# A minibinder against a tail-completion protein

The binder covered a stretch of β-sheet on its target, a tail-completion protein, together with the flanking loops. This surface offered aliphatic and aromatic side chains, with several charged residues among them. The 66-residue minibinder lay against it with two helices. All structures and binding effects described here were computed, not measured.

Target sequence: MINVRELEEEIKKIIEPTIKGKIFPVYKGEERGEREIDIYIGSLPPDSEKTIIPAITIRVTGAKNTLEQKKLSVLISIGIFSETSEDGYLKICNLTQEIFEKVMEIGVINNRFEILPEAEWNLPEAQPYPYFLGFIDLNIIYEKDYRKDADNWINGGD

Starting binder: SKLEELQEDFKEAFKNYAKEKKAQGNPRIREDLIELKNSFLKFLSVFGADAEKLEKELEEIIKQYQ

Here is the predicted structure of the unmutated complex.
């Protein structure tokens, strides 16, 4: 059985150091402020009085069986606010690329999830000012515990 | 709710984008609006909100552009 939440939580942990200390504007009407970007996993945001953007979301979007493995599709979405299009476009591009590079560095998560090199990041050409969106699409294979090539990732007494 | 506010904000941004690109004479405006709609829905998909209403509203707006 695949634990989708485990995968989403581990990806969140991988991203957290990359975004730590980065502050983005939060502006709605006459309210002004800034905060660290929030990371959401699963389906429901908490009941909150704060604006959702700036946000990163992580979701397993599907699974596919092949003859030899199970393949998971993962979507990471990034949304930020900016008062200018020039700054917003630059920031979303840099943030999306940085997160993508960090995730791809990891390779294997929990000795169970292998991040395939078949992955991409993209920015929609149509950006909805004052919001700027970026997307990362990952392919991850799930390997069962009895596979011998996973032994290197099992900790300790192995 | 803040999720409803976000959906309204996205709808307003969508309308502003469409008006701006129409005024600029963009020959691909319909294709670009479809892409923008799909990007909004893709982003919203994690929050579990029922975005079917927003999707239908954006599709109706797209029909106004040829």

Each candidate was made from, and compared with, the best design so far, called the parent. Mutations always refer to the binder.

## 1. L6V, F43Y and F47L

In helix 1, L6 touched target I52 and I53. In helix 2, F43 lay against target I53, S77, I78, G79, L133 and F135, and F47 against target Y40, I52 and T57. Bearing these substitutions, the binder was predicted to bind far less strongly.

Y43 added hydrogen bonds to the target backbone at A55 and G79, but V6 lost target I53, and L47 traded target Y40 and T57 for L44. Lost packing or the cost of burying a hydroxyl may have outweighed the new bonds.

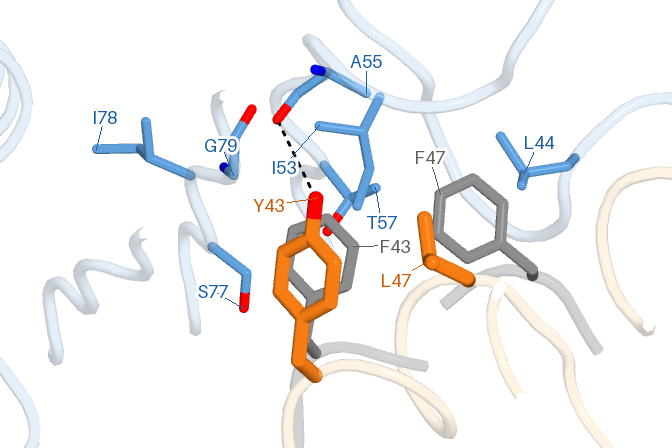
F43Y and F47L near target L44, A55 and G79, with old side chains gray, new ones orange and target residues blue. Throughout, dashed lines are the polar contacts of just the one model drawn; the text counts only contacts that most of the models share.

## 2. V46D and G48N

V46, in helix 2, rested on target T57 and R59, while G48 in the following loop only grazed R59. Predicted binding moved neither up nor down appreciably, and the parent stayed.

D46 formed a salt bridge with target R59 and hydrogen bonds to T57 and S77; N48 made no lasting contact. Stripping water from a carboxylate is costly, which may have cancelled the gain.

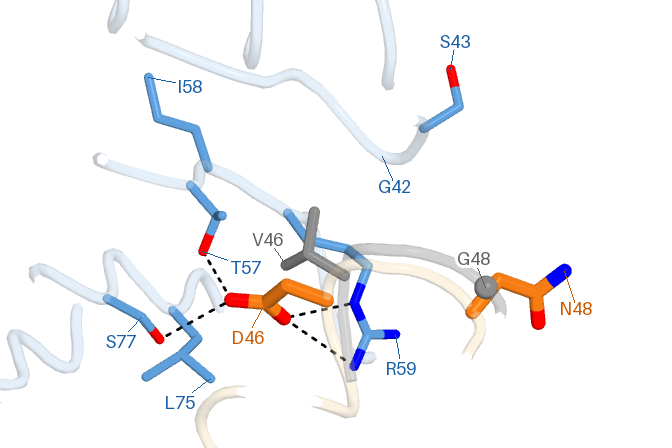
V46D and G48N beside target T57, R59 and S77.

## 3. E5D and V46L

E5 in helix 1 brushed target K28, and V46 touched target T57 and R59. With both mutations, the modelled binder held the target about as firmly, and neither was kept.

D5 had no stable partner, while L46 additionally reached target L75. Extra hydrophobic bulk here apparently offered little.

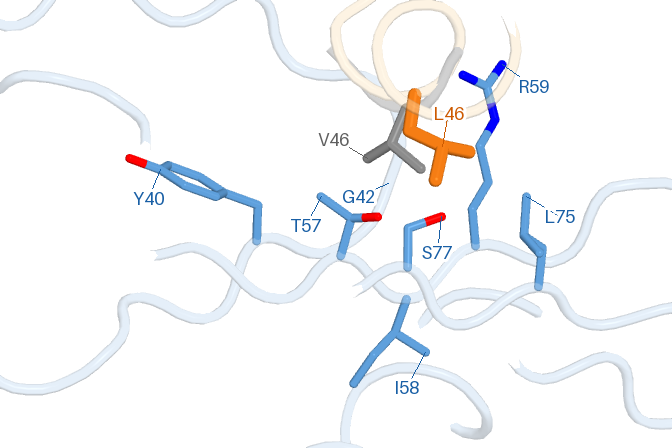
V46L near target T57, R59 and L75.

## 4. K42R

K42 in helix 2 lay across target L75 and F135 and formed a salt bridge with D137. K42R produced predicted binding roughly equivalent to the parent's and was not adopted.

Arginine kept the same partners, probably because both residues offer a positive charge on a long aliphatic stem.

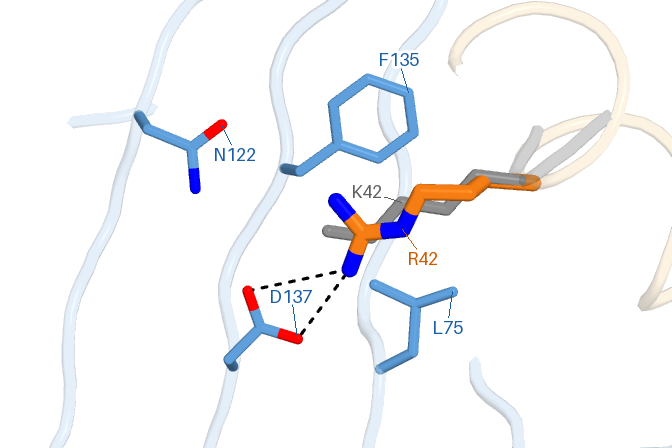
K42R with target L75, F135 and D137.

## 5. Y17F and K42R

Y17 in helix 1 touched target A126, and K42 met target L75, F135 and D137. Predicted binding after these mutations was better than the parent's, and this candidate became the parent.

Both new residues kept those contacts. Elsewhere, binder E35 gained a hydrogen bond to the backbone of target A126. Since K42R alone had been neutral, Y17F probably made the difference, alone or with arginine, though its own contacts did not show why.

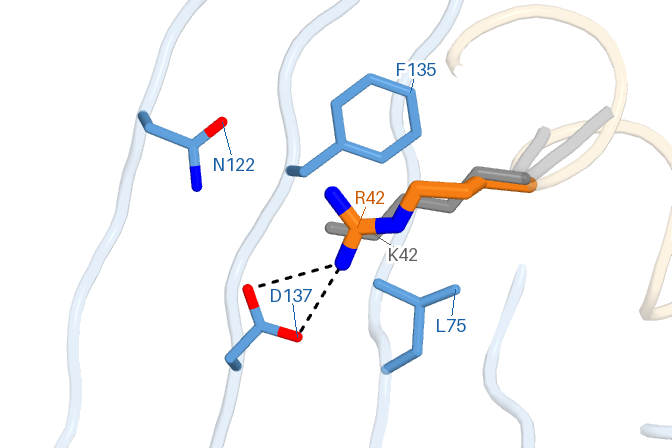
K42R among target L75, N122, F135 and D137.

## 6. D9Y

D9 in helix 1 sat against target Y131 and hydrogen-bonded to it. The modelled complex suggested that D9Y loosened binding.

Y9 touched target K28 and Y131 but lacked the hydrogen bond. Ring packing seemed a poor substitute for a well-placed polar interaction.

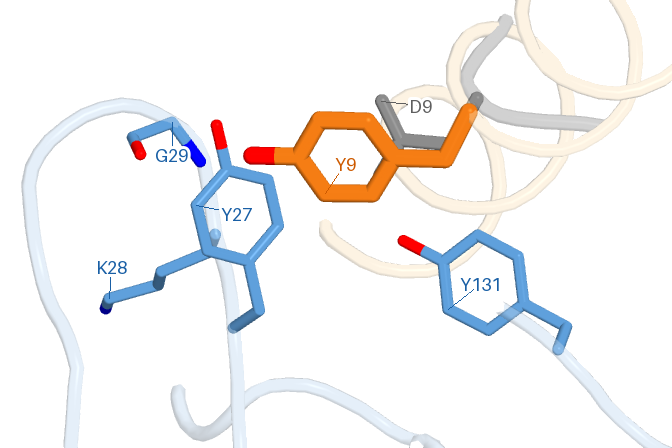
D9Y beside target K28 and Y131.

## 7. L6W and F47W

L6 contacted target I52 and I53, and F47 contacted target Y40, I52 and T57. Bearing both tryptophans, the binder was expected to bind much less strongly.

The larger rings kept the same partners, but binder F10 lost target I53, binder F40 lost L133, and binder F43 lost T57. The added bulk may have pushed neighbouring side chains off the surface.

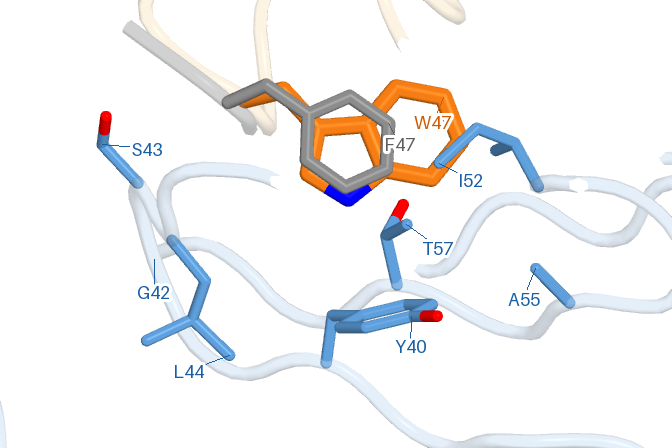
F47W near target Y40, I52 and T57.

## 8. D9M, E35P and F43N

D9 hydrogen-bonded to target Y131, and E35 in helix 2 to the target backbone at E125 and A126. F43 covered the sheet around target G79. Predicted binding went sharply downward.

The binder could not be placed reliably, so its new contacts were unknown. Proline can disrupt a helix, and the other mutations removed a carboxylate and an aromatic ring; any of these could have contributed.

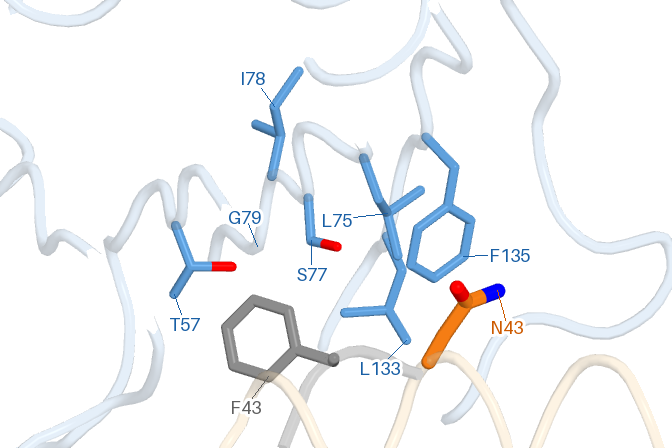
F43N with target S77, G79 and L133.

## 9. D32L

D32 in helix 2 made only glancing contact with target A126. With D32L, the binder was predicted to hold the target more firmly, and the mutation was carried forward.

L32 settled against target E125 and A126. The likely benefit was better packing on this loop, perhaps helped by removing a negative charge near E125.

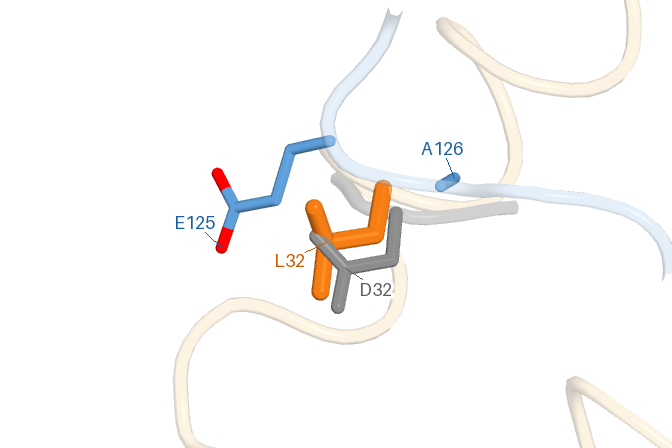
D32L beside target E125 and A126.

## 10. D9T, E35L and R42A

D9 hydrogen-bonded to target Y131 and E35 to the target's E125–A126 backbone, while R42 paired with target D137. Compared with the parent, these mutations produced far looser computed binding.

T9 touched Y131 without the hydrogen bond, L35 had no persistent contact, and A42 lost the salt bridge and most of its packing. These losses plausibly added up, though their shares could not be separated.

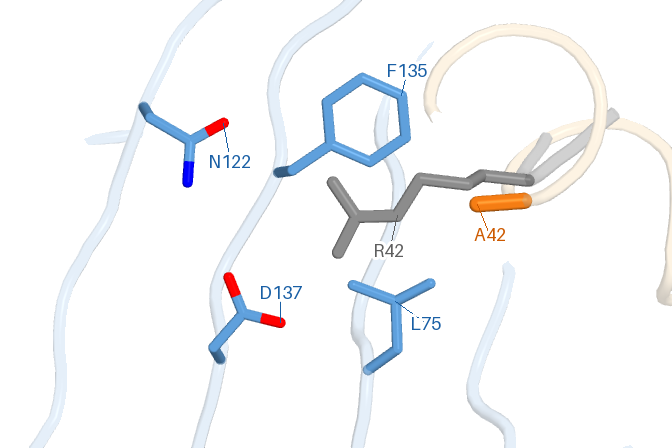
R42A near target L75, F135 and D137.

## 11. L6Y, E35W and F43Y

L6 touched target I52 and I53, E35 held the target's E125–A126 backbone, and F43 lay on the sheet. Predicted binding after these mutations was far worse than the parent's.

Y6 and Y43 hydrogen-bonded to the target backbone at I53 and I52, respectively, while W35 merely touched target E125. As in candidate 1, new hydrogen bonds apparently failed to compensate for other disruption. Neither candidate isolated F43Y.

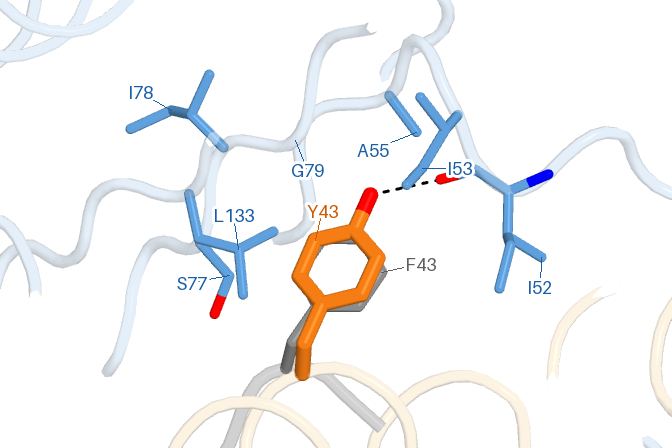
F43Y among target I52, I53, G79 and L133.

## 12. D9I and L36F

D9 hydrogen-bonded to target Y131, and L36 in helix 2 rested on target A126 and P128. The modelled complex suggested that the pair greatly loosened binding.

I9 lost the hydrogen bond. F36 additionally reached target Q127, but binder F40 lost target P128 and L133, and binder E35 sat near the like-charged target E125. Crowding at the loop may have compounded the missing bond.

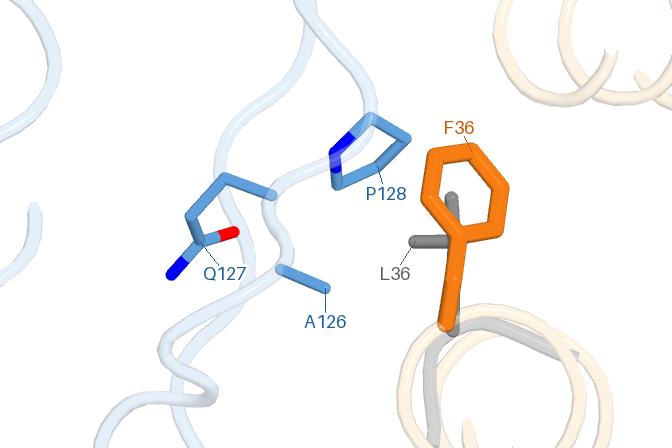
L36F against target A126, Q127 and P128.

## 13. R42V, F43T and V46Y

R42 paired with target D137, F43 covered the sheet, and V46 touched target Y40, I41, G42 and T57. Bearing these substitutions, the binder was predicted to bind far less strongly.

The binder shifted on the target. V42 made no lasting contact, T43 touched only target L133 and F135, and Y46 reached target L75, F135 and the S77 backbone. Moving the aromatic bulk along the helix probably spoiled the fit.

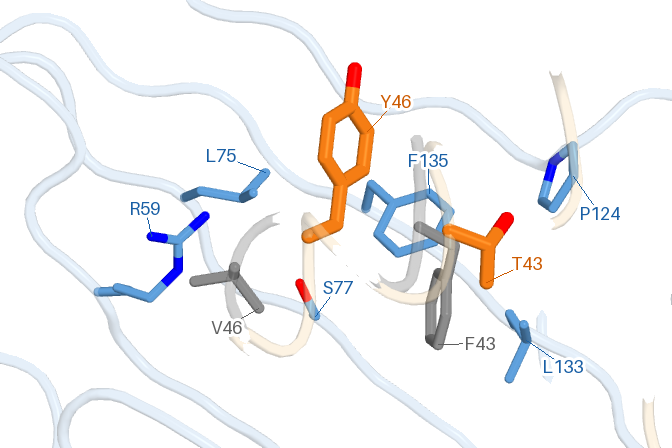
V46Y and F43T near target L75, S77 and F135, with the old binder overlaid on the new pose.

## 14. L3A, L32F and V46A

L3 in helix 1 touched target I52, L32 met target E125 and A126, and V46 lay against target Y40, I41, G42 and T57. The direction of predicted binding was downward.

A3 scarcely reached the target, F32 kept the same partners, and A46 retained only T57. Binder D9 also lost its hydrogen bond to target Y131. Weaker anchoring of helix 1 was one possible cause.

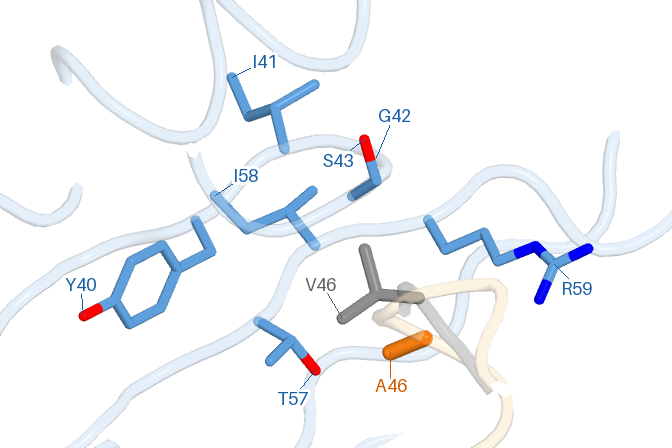
V46A near target Y40, G42 and T57.

## 15. N38D and A51F

Neither N38 in helix 2 nor A51 in the following loop consistently touched the target. With both mutations, the modelled binder held the target about as firmly, and the parent stayed.

The replacements also lacked stable contacts, which probably explained why such different chemistry mattered so little.

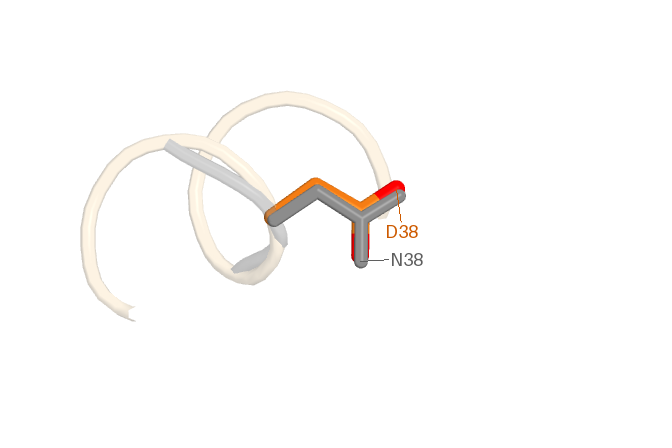
N38D, with no target residue near enough to be drawn.

## 16. F40I, R42K and V46G

Binder F40 in helix 2 touched target P128 and L133. R42 met target L75, F135 and D137, and V46 met target Y40, I41, G42 and T57. Together the mutations produced tighter predicted binding than the parent's, and all were kept.

I40 retained P128, K42 preserved the packing and salt bridge, and G46 only skimmed the surface. Meanwhile binder F10, L36 and S39 gained contacts with target P128, Q127 and P124, respectively. Smaller side chains may have let the helices settle against that loop, but no single mutation could be credited.

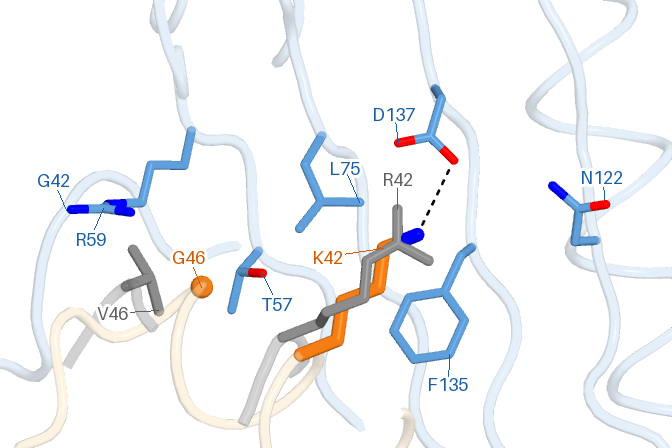
V46G and R42K near target T57, R59, F135 and D137.

## The final design

Candidate 16 was the best overall, with predicted binding far better than the start and a confidently modelled interface. It carried Y17F, D32L, F40I and V46G, with position 42 back at lysine.

Final binder: SKLEELQEDFKEAFKNFAKEKKAQGNPRIRELLIELKNSILKFLSGFGADAEKLEKELEEIIKQYQ

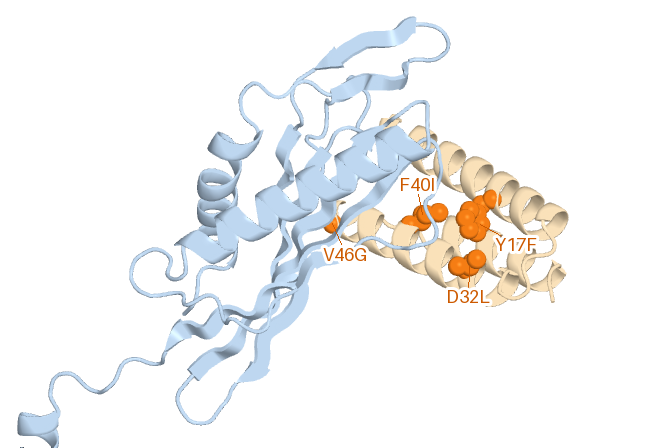
The final complex, with the target pale blue, the binder pale orange and side chains that differ from the start as orange spheres.

## What this target wants from a binder

The predictions favored a hydrophobic centre: binder F43 and F47 on the sheet, with L3, L6 and F10 around target I52 and I53. Along the target's P124–P128 loop, they favored phenylalanine at binder position 17 and leucine at 32 and 36. The preferred polar anchors were binder D9 for target Y131, E35 for the loop backbone, and lysine or arginine at 42 for target D137. Position 46 tolerated varied chemistry, and glycine there did well alongside isoleucine at 40.

The predictions disfavored removing those polar anchors, replacing F43 or F47, and putting aromatic bulk at 6 or 36, although most of that evidence came from combined mutations. They gave no reason to pursue an extra contact at the expense of the surrounding fit.